# Fitting a minibinder to the loops of Blc

A tryptophan sits in a loop of Blc, an outer membrane lipoprotein from Methylocystis, offering a broad ring to pack against and a nitrogen that can donate a hydrogen bond. It forms part of the target site for the 63-residue, three-helix minibinder examined here.

Target sequence: MHYRQGFFALMTCMATLASSNSAVAQGVKPIDPSRFYKGVWLEVARRPMWITDGCVVGTTQYTRGAQPNEVRVRDACRKAGPSGAETVLEGVAEILDPGVNRKLEVQYNPLLRVRYDIVDYAKDYSWFIGISSTLDNLFIYTRRPPTKDRLRALVNRARGLGYDTSTLEFPWGPAN

Starting binder: SAEEEFEKYSKEELKIEMLELIDMLSGIIPRIISGTASKADRKMAKVLLTSILIGYKVYKKKP

Here is the predicted structure of the unmutated complex.
Amino acid sequence: MHYRQGFFALMTCMATLASSNSAVAQGVKPIDPSRFYKGVWLEVARRPMWITDGCVVGTTQYTRGAQPNEVRVRDACRKAGPSGAETVLEGVAEILDPGVNRKLEVQYNPLLRVRYDIVDYAKDYSWFIGISSTLDNLFIYTRRPPTKDRLRALVNRARGLGYDTSTLEFPWGPAN
Amino acid sequence: SAEEEFEKYSKEELKIEMLELIDMLSGIIPRIISGTASKADRKMAKVLLTSILIGYKVYKKKP
Repeated sequence: MHYRQGFFALMTCMATLASSNSAVAQGVKPIDPSRFYKGVWLEVARRPMWITDGCVVGTTQYTRGAQPNEVRVRDACRKAGPSGAETVLEGVAEILDPGVNRKLEVQYNPLLRVRYDIVDYAKDYSWFIGISSTLDNLFIYTRRPPTKDRLRALVNRARGLGYDTSTLEFPWGPAN
Repeated sequence: SAEEEFEKYSKEELKIEMLELIDMLSGIIPRIISGTASKADRKMAKVLLTSILIGYKVYKKKP
């Protein structure tokens, strides 16, 4: 009785200690790339850039590539109003941190490589905040057009993370 | 390297790519001249110009 129960109790105690370690590990929640790097994101805020000057209703579309960490990227917006012709920039990206999936490098041509970092995101993947060190930029993306209150809350959240939001443009409409 | 990647392009593909890069650069240059270019604009102009120069070097070597 004691030896049989002792063996299970020792393994149970070791599993209990492993459960404590598992609880700590369960506190880490990486991005699920099958949900995040798929479909269309609306660029609801960005810092001004020459390529997006006068451009509205910006989007980024992700499609998974042939390799596990490969993402095809289609950045688009419209320069002659929301019904205007689409301006498109396409690239092939690599997820640089597999298993965490917060760092993306997009190659648009042999020398034009842009680093993006996902610095915050919703648990339900309804929004994210990203930066680019390459472009010195800050982006806010949502799955659907936000309310003005929701957009303002996201801008405030980006500012609370320490980013300068004073020059943000709103390609889908202002926060106020 | 960027030169090695451009060498994989046909002469026509390289011409099209260089024209695209020139068009992108032409959007930045007025901001630089008027003093309204951001730091990111200036970094991007350097990348675009470097890409054009390497692309042209490769283009001249193609039959």

All structures and shifts in binding below were computed, and none was measured. Each variant was built from the best design so far and compared with it.

## The tryptophan and proline loops

The first variant, G27M/D41Y, replaced binder Gly27, which grazed the target's tryptophan, Trp50, and Asp41, which grazed target Met49 and Trp50. With both changes in the sequence, predicted affinity was about the same, so the starting design stayed. Both new side chains rested on Trp50, but the pose shifted, perhaps offsetting the added contact.

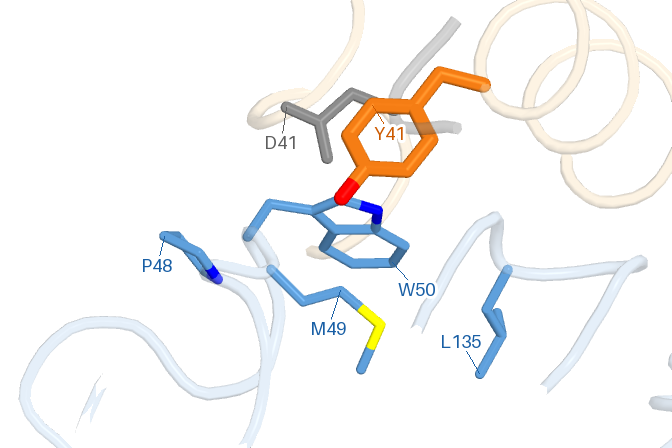
D41Y near target Met49 and Trp50, with the old side chain gray, the new one orange and target residues blue. Each close-up shows one of several predicted models, with close polar atoms joined by dashes; some don't hold up in repeat predictions, and the text doesn't count them.

F6L changed a first-helix phenylalanine that lay against target Pro110. Carrying it, the binder was predicted to attach far more firmly, and this became the best design so far. Leu6 touched target Pro110 and Leu111, binder Glu5 gained a salt bridge to target Arg113, and binder Glu17 gained a backbone hydrogen bond to target Asn109. The smaller side chain may have let the binder settle differently.

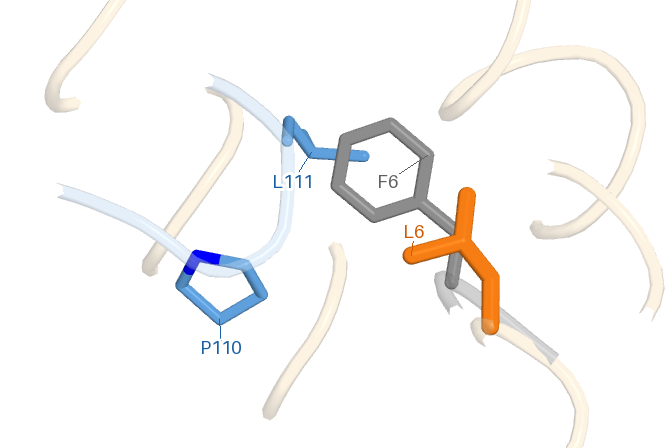
F6L beside target Pro110 and Leu111, with the old binder laid onto the new pose.

R31Q removed a second-helix arginine that leaned on target Trp50 and formed a salt bridge with target Asp53. In the prediction, this sequence bound about as tightly, and it was not kept. Gln31 only brushed Trp50, but a new hydrogen bond from binder Lys43 to the backbone of target Ser133 may have compensated.

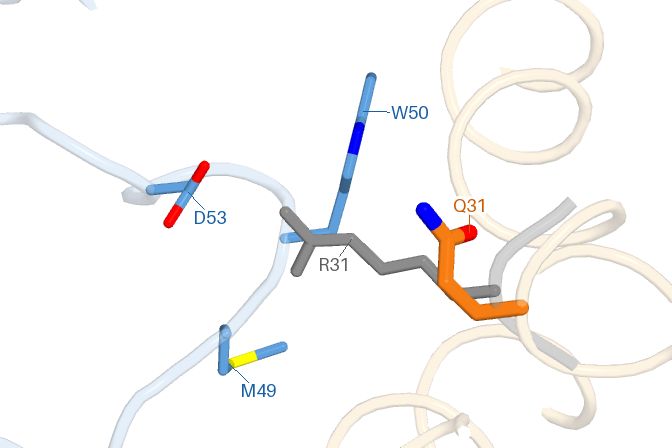
R31Q beside target Met49, Trp50 and Asp53.

E5Q/G55F altered the binder's partner for target Arg113 and a third-helix glycine that skimmed target Leu111. This variant was predicted to bind far worse than the best design so far. Gln5 hydrogen-bonded to Arg113 and Phe55 covered target Asn109, Pro110 and Leu111, while binder Met18 and Leu21 lost Leu111. The new ring may have displaced the second helix.

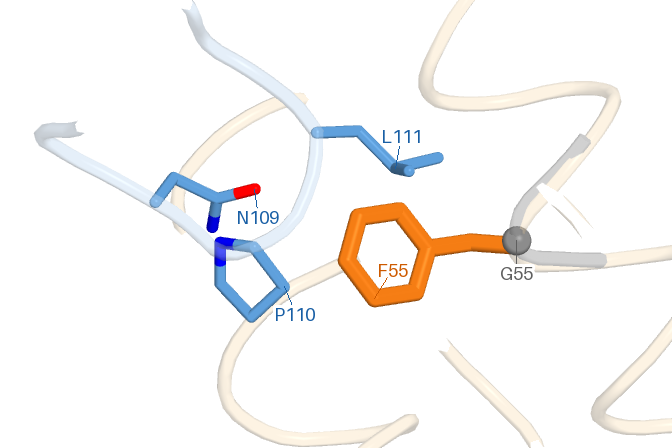
G55F beside target Asn109, Pro110 and Leu111.

Y9R replaced a binder loop tyrosine resting on target Pro110. The modelled interface became neither stronger nor weaker, and tyrosine stayed. Arg9 scarcely reached Pro110, suggesting that this packing contributed little.

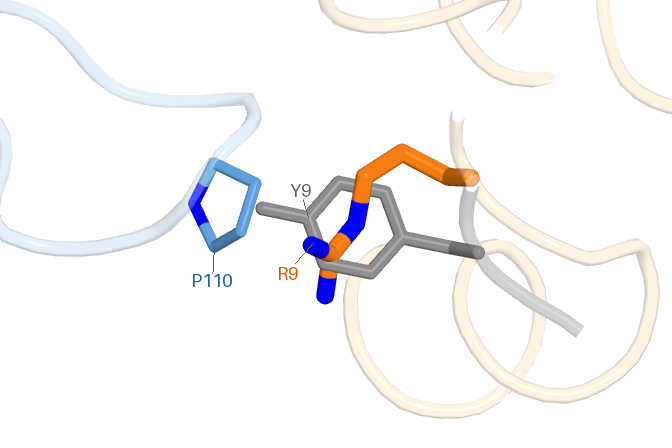
Y9R beside target Pro110.

## Along the second and third helices

E17M/G27D/D41F changed three hydrogen-bonding residues. In the current pose, binder Glu17 bonded to target Asn109, while binder Gly27 and Asp41 bonded to target Trp50. With these changes introduced, binding was predicted to weaken. All three replacements packed against the target, but of their hydrogen bonds only the backbone one at position 17 survived. Packing apparently did not repay the loss.

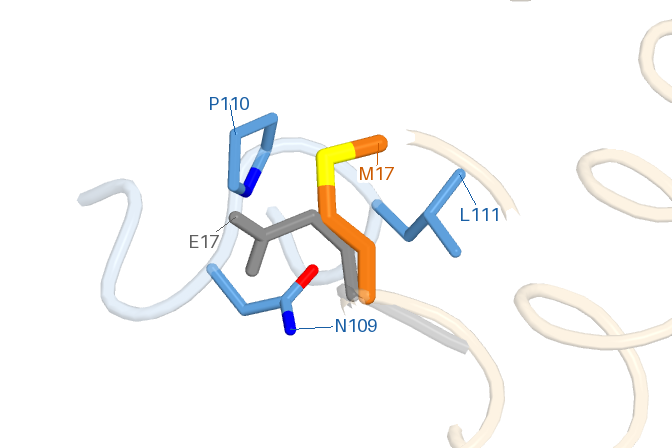
E17M beside target Asn109, Pro110 and Leu111.

E20L swapped out a second-helix glutamate hydrogen-bonded to target Asn109. Once leucine was in place, computed affinity was lower. Leu20 made only glancing contact with target Arg4 and Asn109, and its side chain cannot hydrogen-bond, which probably explains the cost.

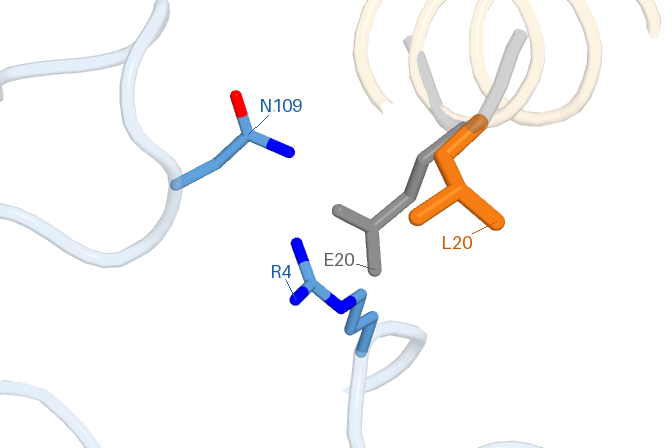
E20L beside target Arg4 and Asn109.

V47R lengthened a third-helix residue that sat against target Thr134. The binder was expected to attach about as firmly, so valine remained. Arg47 also reached target Leu112, to no evident benefit.

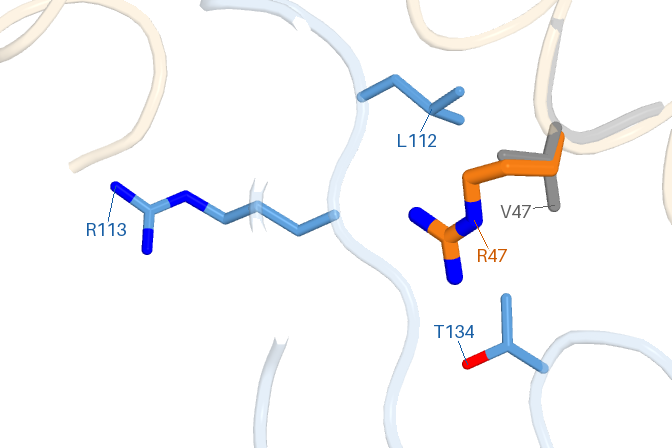
V47R beside target Leu112, Arg113 and Thr134.

L21M/I28V altered two hydrophobic residues on the second helix: Leu21 lay against target Asn109, Leu111 and Leu112, and Ile28 against target Trp50. This sequence bound more loosely in the prediction. Both positions kept their partners, while contacts elsewhere were gained and lost, including the loss of binder Glu17's backbone hydrogen bond. A poorer fit is plausible, but neither change can be singled out.

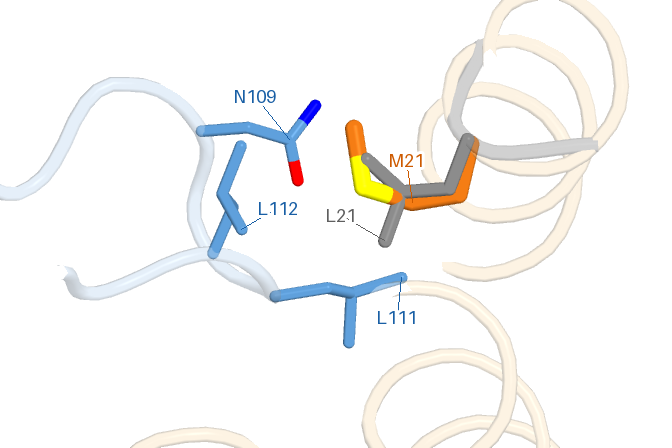
L21M beside target Asn109, Leu111 and Leu112.

Y9L/M24S replaced the binder tyrosine on target Pro110 and a second-helix methionine that skimmed target Trp50, Ile51 and Leu112. The variant was predicted to bind like the best design so far and was set aside. Leu9 still met Pro110 and Ser24 grazed Trp50, so both positions seemed tolerant.

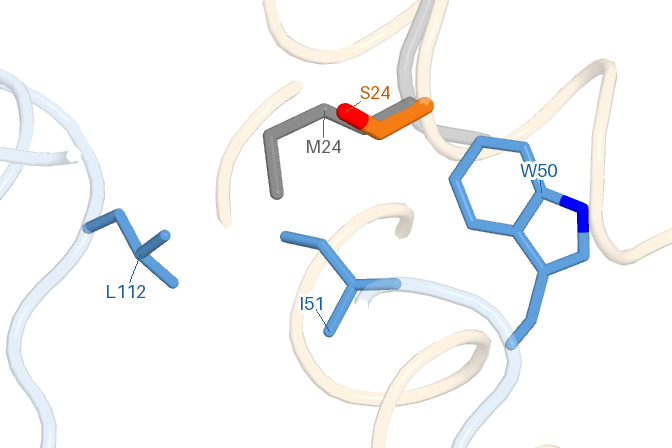
M24S beside target Trp50, Ile51 and Leu112.

## Around the target's Met49 and Trp50

G27M/R31F/D41I put hydrophobic side chains where binder Gly27 and Asp41 hydrogen-bonded to target Trp50 and binder Arg31 paired with target Asp53. The modelled interface became far weaker. Met27 lay on Trp50, Phe31 hardly touched it, and Ile41 met only target Met49. Losing these polar links together probably mattered, since the salt bridge alone had been dispensable.

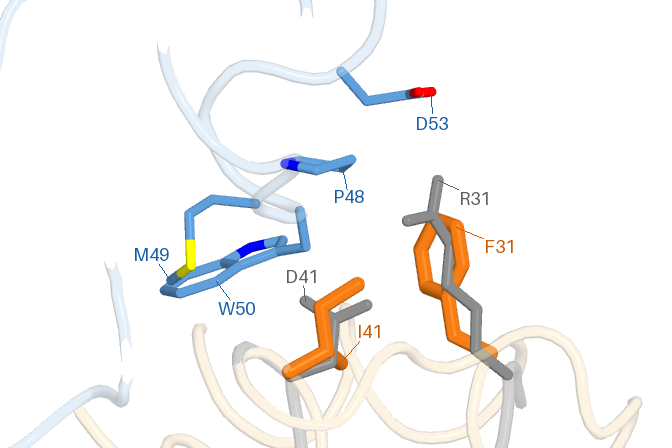
D41I and R31F beside target Pro48, Met49, Trp50 and Asp53.

R31M/D41N/L48F changed the same arginine and aspartate, plus binder Leu48, which rested on target Leu112. With these introduced, predicted binding weakened sharply. Asn41 preserved the aspartate's contacts, but Met31 lost the salt bridge and Phe48 only brushed target Phe7 and Leu112. Contacts with target Asn109 also slipped, suggesting a disturbance across the interface.

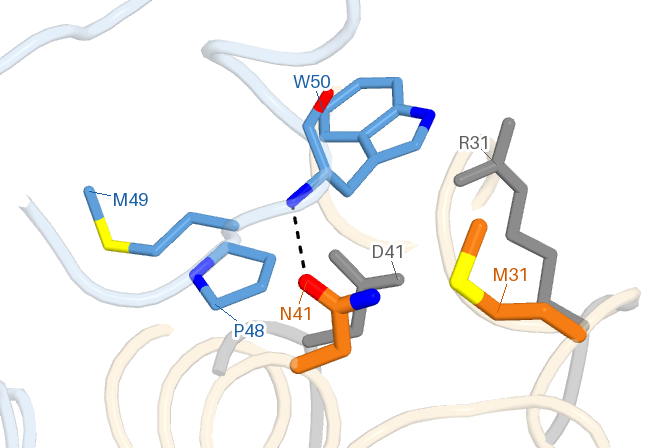
D41N and R31M beside target Pro48, Met49 and Trp50.

## The target's Asn109 and Asp136 patches

E17D/M18R/K43R changed binder Glu17 at target Asn109, binder Met18 on target Leu111, and binder Lys43 on target Leu135 and Asp136. With all three in the sequence, predicted affinity was far lower. The binder could not be placed reliably, so contacts cannot explain the result.

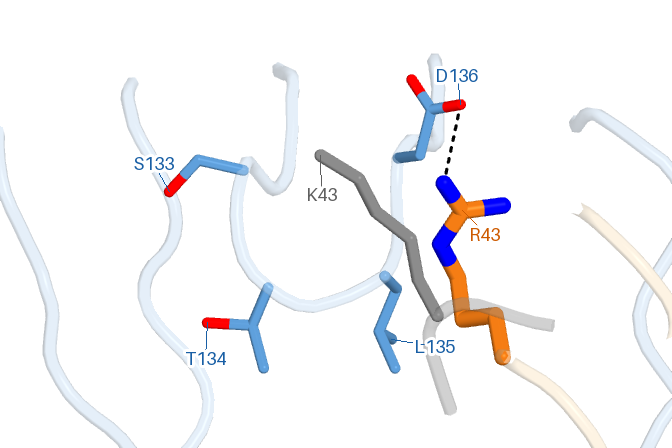
K43R beside target Ser133, Thr134, Leu135 and Asp136.

E5Q alone neutralized the binder glutamate paired with target Arg113. The binder was predicted to attach about as firmly, and glutamate stayed. A hydrogen bond replaced the salt bridge, apparently well enough, which points to G55F as the likely problem in E5Q/G55F.

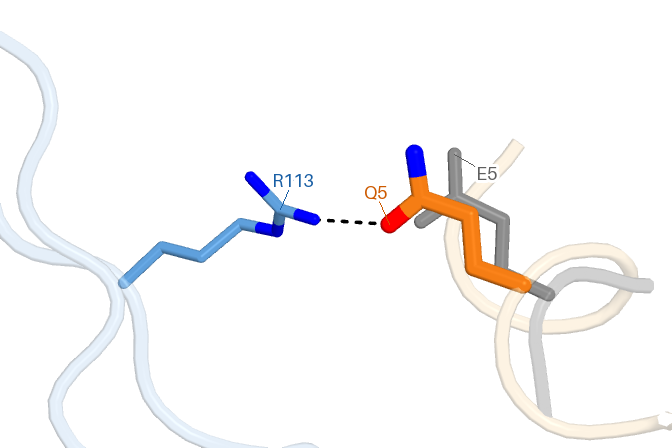
E5Q beside target Arg113.

E17S/K43R shortened the binder glutamate bonded to target Asn109 and replaced the lysine lying on target Leu135 and Asp136. This sequence bound more tightly in the prediction, and both changes were carried forward. Ser17 kept the backbone bond to Asn109, Arg43 bonded to the backbone of target Thr134, and binder Tyr9 gained a bond to target Gln107. These new bonds may have helped, though the credit cannot be divided. K43R alone now seemed an unlikely cause of the drop with E17D/M18R/K43R.

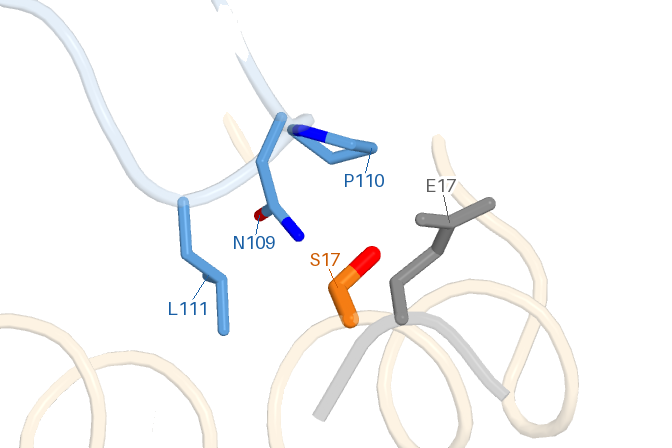
E17S beside target Asn109, Pro110 and Leu111.

L6F/G27Q/A40S touched all three binder helices: Leu6 rested on target Leu111, Gly27 bonded through its backbone to target Trp50, and Ala40 sat against target Met49. The variant was predicted to bind better than the best design so far and took its place. Gln27 packed against Trp50 and hydrogen-bonded to it. Ser40 kept Met49 and added bonds to target Asn137 and the backbone of target Leu135 and Asp136, plausibly because a hydroxyl needs little room. Phe6 stayed on Leu111, so leucine's earlier advantage either depended on context or was outweighed here.

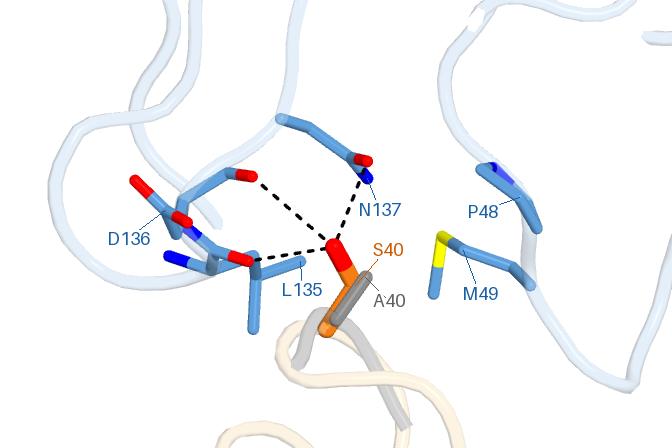
A40S beside target Met49, Leu135, Asp136 and Asn137.

K39E/D41P changed binder Lys39, salt-bridged to target Asp136, and binder Asp41, bonded to the backbone of target Trp50. The modelled interface became far weaker. Glu39 scarcely touched Asp136, Pro41 only grazed target Pro48, and binder Gln27 lost its hydrogen bond. Charge repulsion and proline's constraint on the helix could both have contributed.

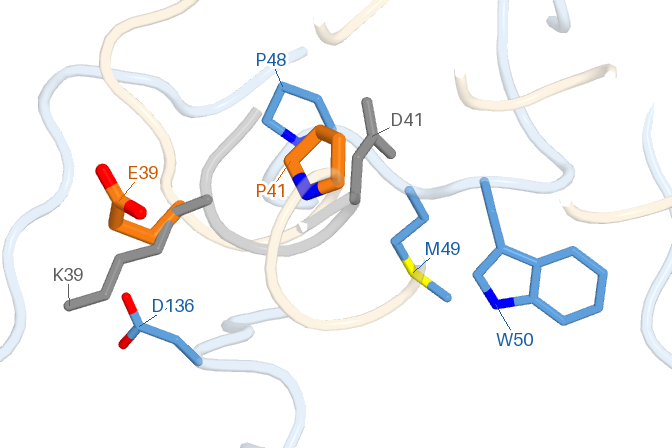
D41P and K39E beside target Pro48, Met49, Trp50 and Asp136.

## The whole interface

The best design overall was the L6F/G27Q/A40S variant, predicted to bind far better than the start, with a confidently modelled interface. Because position 6 returned to phenylalanine, its net changes were E17S/G27Q/A40S/K43R.

Final binder: SAEEEFEKYSKEELKISMLELIDMLSQIIPRIISGTASKSDRRMAKVLLTSILIGYKVYKKKP

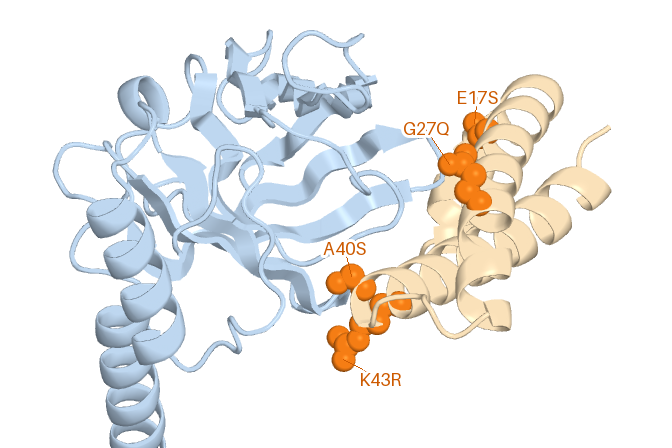
The final complex, with the target pale blue, the binder pale orange and side chains that differ from the start as orange spheres.

The predictions favor hydrophobic packing edged with hydrogen bonds. On the target's Pro110, Leu111 and Leu112, that means phenylalanine or leucine at binder position 6 and leucines at 21 and 48, with binder Ser17 and Glu20 bonding to target Asn109. Around target Trp50, they favor binder Ile28 and Met44 for packing, alongside polar Gln27, Arg31 and Asp41. Toward target Ser133 through Asn137, they favor a small hydroxyl at binder position 40 and positive side chains at 39 and 43. Many of these preferences rest on grouped changes or on contacts alone.

Binder positions 5, 9, 24 and 47 tolerated the substitutions tried. The predictions argue against a bulky ring at 55, leucine at 20, an acid at 39 combined with proline at 41, and trading several polar contacts around the target's tryptophan for hydrophobic bulk.